The target is a YfiT family bacillithiol transferase from Robertkochia, or possibly one domain of it. The site is a mostly helical surface bordered by loops near the start of the chain, and the binder is a 68-residue miniprotein that lays two helices against it. Every structure here, and every gain or loss in binding, is a computational estimate rather than a measurement.

Target sequence: MEKQELELLRYPIGRFVLPGKPSLEDVEKSISIIKAFPELLKGEVEGLDDAQLDTPYRPEGWTLRQVVHHVADSHMNAYIRFKWTLTEDTPEIKTYREGEWAKLPDVNGTPIEMSMSLLEALHRKWVYLLKALNPGQWQLVLYHPGFGKEIILSQLVCQYSWHCMHHLGHIRSLKESNNWP

Starting binder: MSESEKKKRKKYMRKMMIESLLPSAARYKGNGNSEVAQALLFMLLDILEKDPDLDFEKVIEEIMSALN

Each variant is built on, and compared with, the best design so far, called the working design.

Is M17V+L21Y+A39Y expected to bind less or more avidly than the starting design?

Prediction: Much less avidly. In binder helix 1, Met17 and Leu21 pack against target Arg172, while Ala39 in helix 2 grazes target Ser32, Ile33 and Ala36. The variant has no reliable pose. The tyrosines may crowd the interface, but no edit is tested alone.

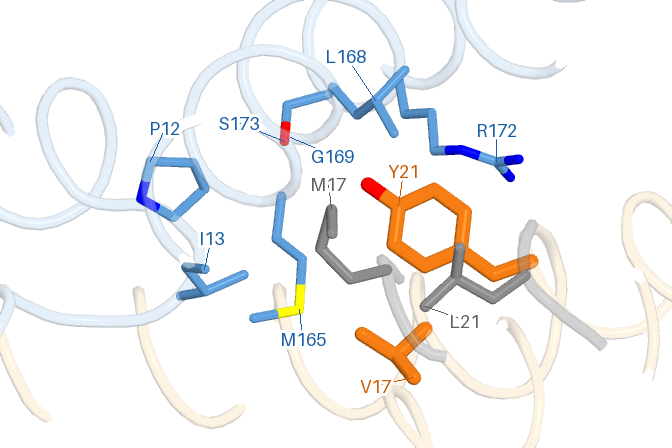
L21Y and M17V overlaid on the earlier pose near target Gly169 and Arg172, with old side chains gray, new ones orange and target residues blue. Here and below, any dashes link polar atoms that lie close in one sampled model; a bond that most other predictions lack is treated as absent in the text.

Would you rate M1I+M13W+L21E as positive, negative or null for affinity?

Prediction: Strongly negative, with no convincing placement. Binder Met1, in a loop, only brushes target Glu2, while Met13 rests on target Leu8. Tryptophan may be too bulky there, and glutamate, though opposite in charge to target Arg172, gives up Leu21's nonpolar packing.

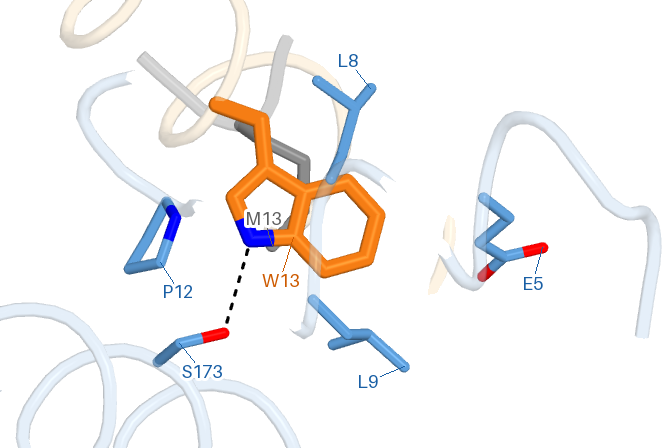
M13W beside target Leu8, Leu9 and Pro12.

Does K10R+F42Y+M43A hurt or help binding?

Prediction: It helps greatly, and this becomes the working design. Binder Arg10 lacks lysine's steady contact with target Leu8. In helix 2, Tyr42 keeps target Lys29 and Ser32 but releases Ile33. Ala43 keeps target Ile33 and Met165 while giving up Leu40 and Leu168, and binder Ala39 now packs against target Ile33. Removing methionine's bulk may let the helix settle closer, though the credit cannot be divided.

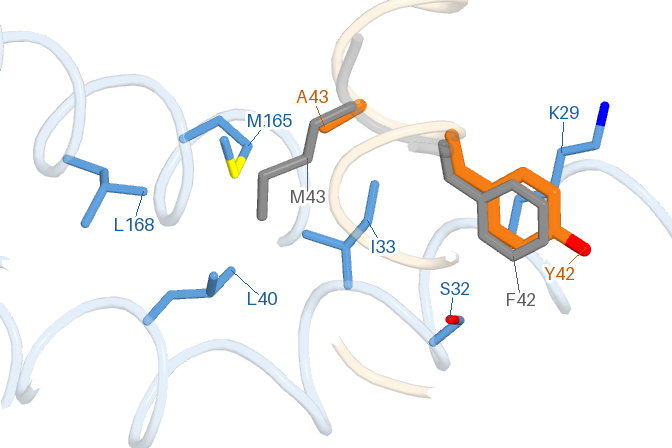
M43A and F42Y near target Lys29, Ser32, Ile33 and Met165.

Is M17L something you would regret ordering?

Prediction: No, binding improves, and the edit stays. Binder Met17 no longer has a steady partner, whereas leucine packs against target Pro12, Gly169 and Arg172. Its branched, less flexible side chain plausibly fills this spot better, even though binder Ala39 loses target Ile33.

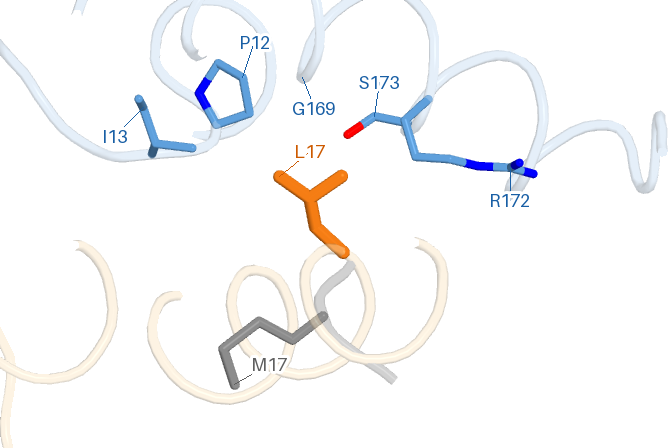
M17L near target Pro12, Gly169 and Arg172, with the old binder overlaid on the new pose.

What does K6V+S20G do to affinity?

Prediction: It raises it, so both edits carry forward. Binder Val6 packs on target Gln4 as lysine does, while Gly20 only skims the target Arg172 that serine leans on. Elsewhere, binder Met1 gains a backbone hydrogen bond to target Glu2, binder Arg9 a salt bridge to target Glu5, and binder Met13 contact with target Leu9. The benefit may come from reseating helix 1.

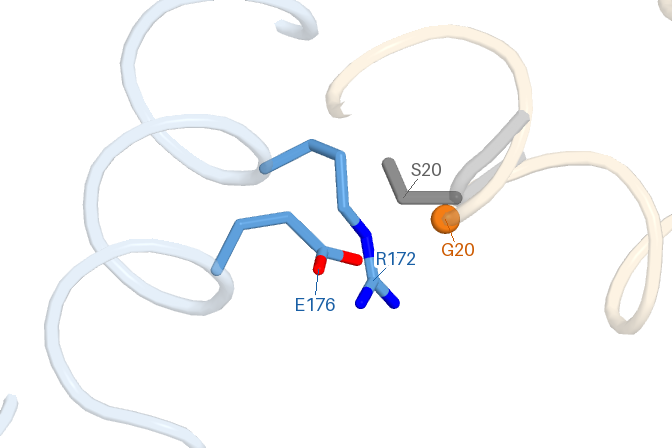
S20G beside target Arg172 and Glu176.

Is R9H+L40M predicted to bind more strongly?

Prediction: No, it appears far weaker and finds no dependable pose. Histidine, shorter and mostly uncharged, is unlikely to preserve binder Arg9's salt bridge with target Glu5. Methionine may also disturb the packing between binder Leu40 and the target's own Leu40.

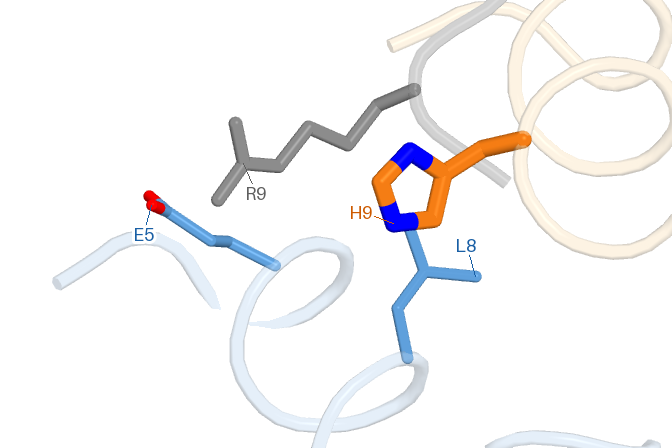
R9H beside target Glu5 and Leu8.

Should R9Y+M13Y+Y28R bind less or more avidly than the working design?

Prediction: Far less avidly, and its position is unresolved. The edits remove binder Arg9's charge, enlarge binder Met13 against target Leu8 and Leu9, and replace binder Tyr28, which packs on target Leu40 and hydrogen-bonds to the backbone of target Glu39. Any of these could be costly.

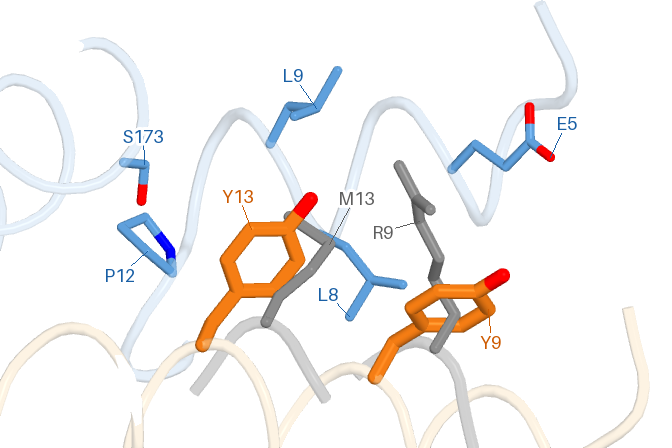
M13Y and R9Y near target Glu5, Leu8 and Leu9.

How would you rate R9E+M16F+E35P for affinity?

Prediction: Very negative, with no trustworthy complex. Binder Glu9 could repel target Glu5. Pro35 cannot keep binder Glu35's salt bridge to target Lys35 and may distort helix 2. Phe16 adds bulk where methionine just reaches target Glu176.

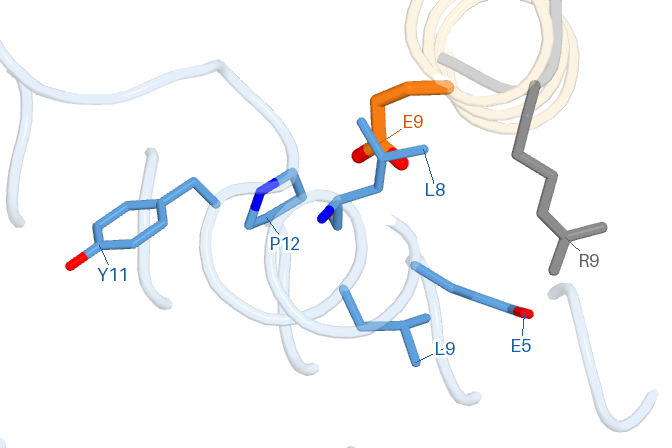
R9E overlaid on the earlier pose near target Glu5 and Leu8.

Will M1K+R10W+G20D hurt or help?

Prediction: It hurts badly, leaving the docking uncertain. Binder Met1 now lies along target Glu2, Gln4 and Glu5, and binder Arg10 touches target Leu8. Lysine and tryptophan may upset that fit, while binder Asp20 brings negative charge near target Glu176 as well as Arg172.

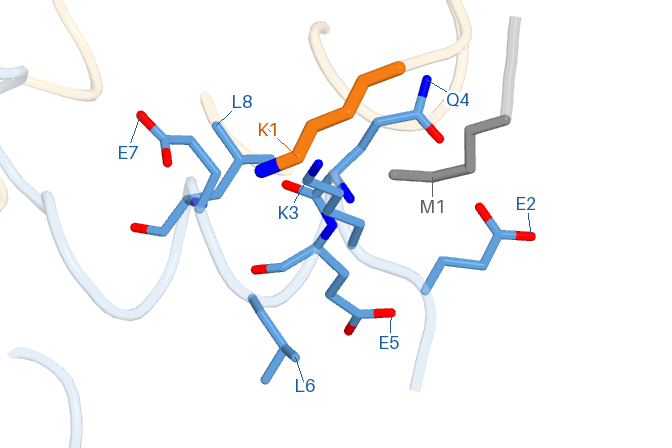
M1K overlaid on the earlier pose near target Glu2, Gln4 and Glu5.

Would you regret ordering S24Q?

Prediction: Probably, since binding gets worse. Binder Ser24, in helix 1, hydrogen-bonds to target Glu44, whereas glutamine only grazes target Glu44 and Arg172. In this pose, the short hydroxyl seems better placed than the longer amide.

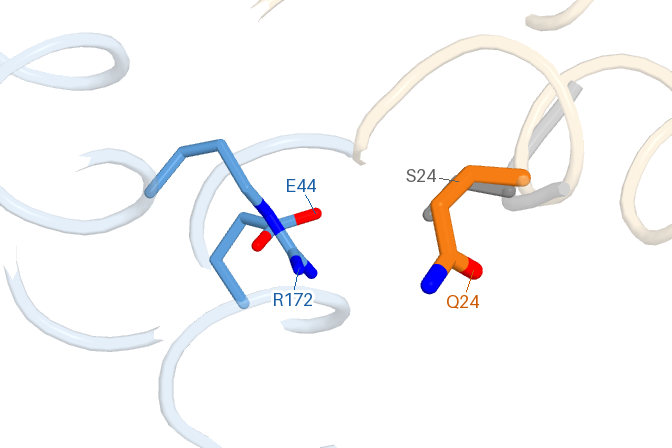
S24Q beside target Glu44 and Arg172.

What happens to affinity with M16V+G20N+I47A?

Prediction: It falls steeply, and no clear pose emerges. Binder Met16 and Gly20 have only glancing contacts around target Glu176, but binder Ile47, in helix 2, packs on target Ile13. Alanine probably cannot reach that partner, and asparagine may crowd the space glycine leaves.

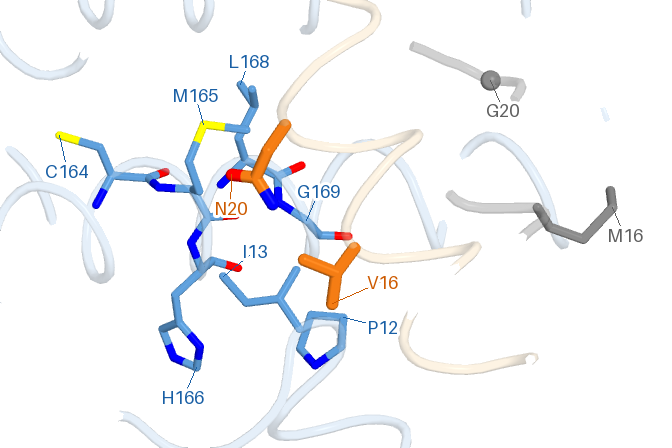
G20N and M16V overlaid on the earlier pose near target Pro12, Ile13 and Gly169.

Does R10M appear to bind more strongly?

Prediction: No, much more weakly. Methionine loses binder Arg10's contact with target Leu8, and binder Met1 loses its backbone hydrogen bond to target Glu2. These modest changes hardly explain so large a drop, but a nonpolar side chain facing a leucine is no guarantee of packing.

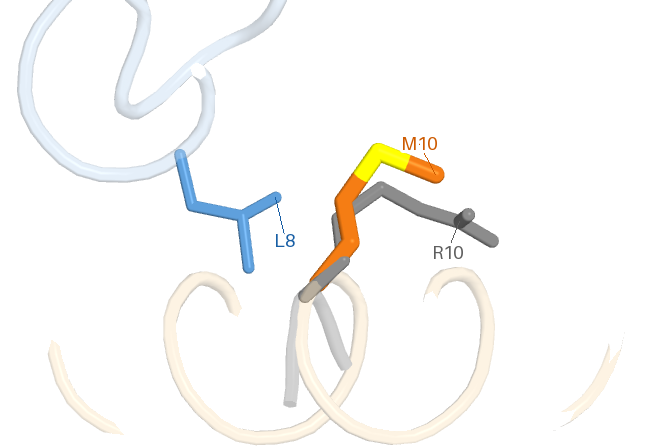
R10M beside target Leu8.

Do you expect R10P+S24Y+Y28F to bind less or more avidly?

Prediction: Much less avidly. The pose shifts, and binder Tyr24 packs and hydrogen-bonds around target Gly43 and Glu44. Binder Phe28 still packs on target Leu40 but has no hydroxyl for the backbone of target Glu39. Binder Pro10 loses target Leu8 and probably disrupts helix 1, as binder Met1, Val6 and Arg9 also lose interactions. Those losses seem to outweigh the local gains.

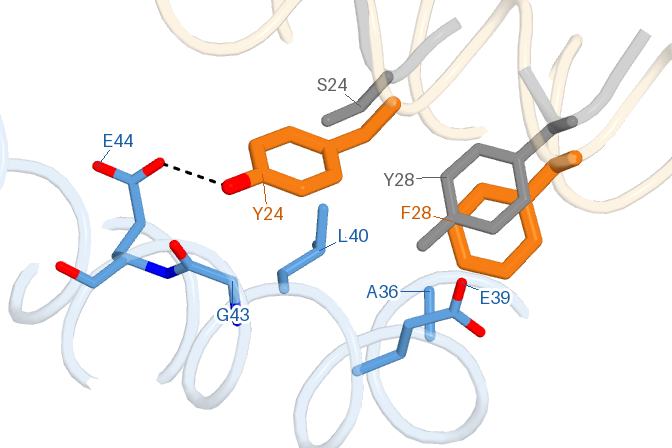
S24Y and Y28F near target Glu39, Leu40 and Glu44, with the old binder overlaid on the new pose.

Is V6T+M16V+S24Q positive, negative or null for affinity?

Prediction: Positive, and it becomes the working design. Binder Val16 packs against target Arg172 and Ser173, where methionine only brushes Glu176. Binder Thr6 lets go of target Gln4, and binder Gln24 again forfeits the bond to target Glu44. The pose shifts: binder Glu5 engages target Gln4 and binder Lys8 pairs with target Glu2, while Arg9's salt bridge and Arg10's packing disappear. Since S24Q alone and an earlier variant containing M16V both score as weaker, context seems to matter.

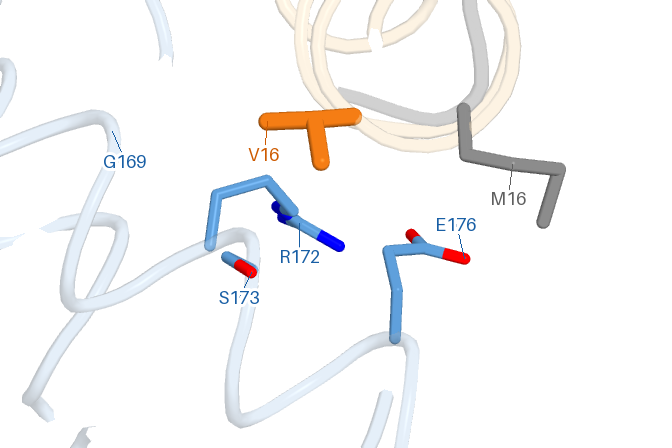
M16V near target Arg172, Ser173 and Glu176.

Does T6V+R14Y+L40A help binding or hurt it?

Prediction: It hurts severely, and the binder cannot be placed with confidence. Binder Thr6 and Arg14 have no steady target partners, so the likeliest cause is trimming binder Leu40 away from target Leu40, though that edit is not isolated.

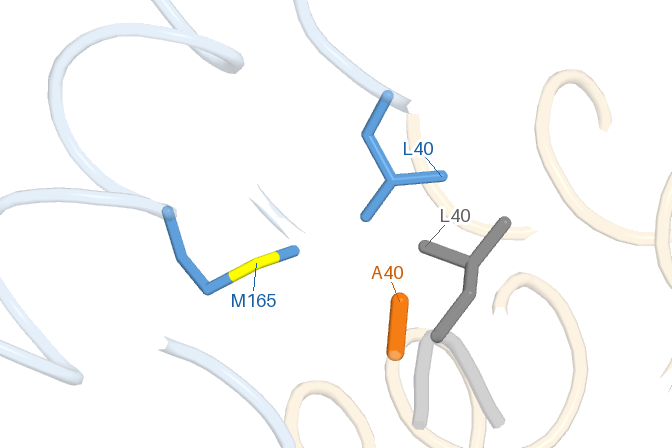
L40A beside target Leu40 and Met165.

Is A39G an order you would regret?

Prediction: Probably, as binding gets far worse. Binder Ala39 packs on target Ser32, while glycine merely skims that area. The pose shifts, and binder Glu5 and Lys8 lose their partners, although binder Met1 and Thr6 find new ones. Alanine's methyl group probably both fills a small space and steadies helix 2.

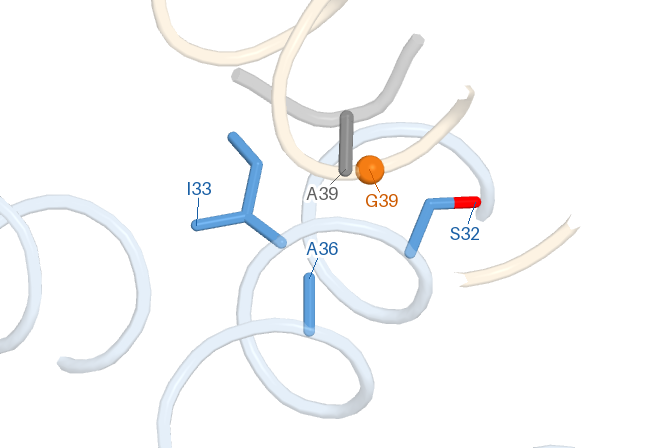
A39G beside target Ser32, Ile33 and Ala36.

What does E35D+I47V do to affinity?

Prediction: It lowers it sharply, with no credible pose. Each edit keeps the chemistry but removes a carbon. Binder Asp35 may fall short of target Lys35, or binder Val47 of target Ile13.

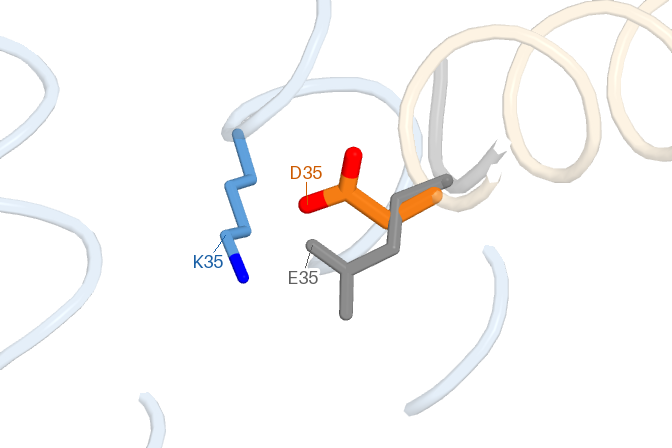
E35D beside target Lys35.

The best design overall is the one reached with V6T+M16V+S24Q. It differs from the start by K6T+K10R+M16V+M17L+S20G+S24Q+F42Y+M43A and is predicted to bind far better, with a confidently modelled interface.

Final binder: MSESETKKRRKYMRKVLIEGLLPQAARYKGNGNSEVAQALLYALLDILEKDPDLDFEKVIEEIMSALN

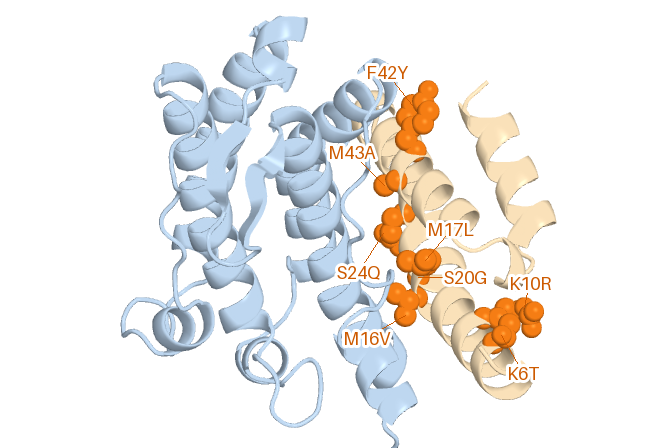
The final complex, with the target pale blue, the binder pale orange and side chains that differ from the start as orange spheres.

On binder helix 2, the predictions favor closely sized nonpolar side chains: Ala39 against target Ser32, Ala43 against target Ile33 and Met165, Val36 and Leu40 against target Leu40, and Ile47 against target Ile13. Binder Glu35 supplies a long acidic arm for target Lys35, and binder Tyr42 rests on target Lys29.

On helix 1, they favor aliphatic Val16 and Leu21 around target Arg172, and tyrosines that both pack and hydrogen-bond: Tyr12 by target Leu8 and Ser173, and Tyr28 by target Glu39 and Leu40. Binder Glu5 and Lys8 hold target Gln4 and Glu2, and binder Arg9 lies on target Leu8. Binder Leu17 and Arg10 each beat methionine in single-edit comparisons, although neither keeps a steady contact in the final pose.

The predictions argue most directly against glycine at binder position 39 and methionine at 10. Less certainly, because the edits come in groups, they discourage helix prolines, large rings at 13 or 39, replacing Arg9, and shortening the side chains at 35, 40 and 47.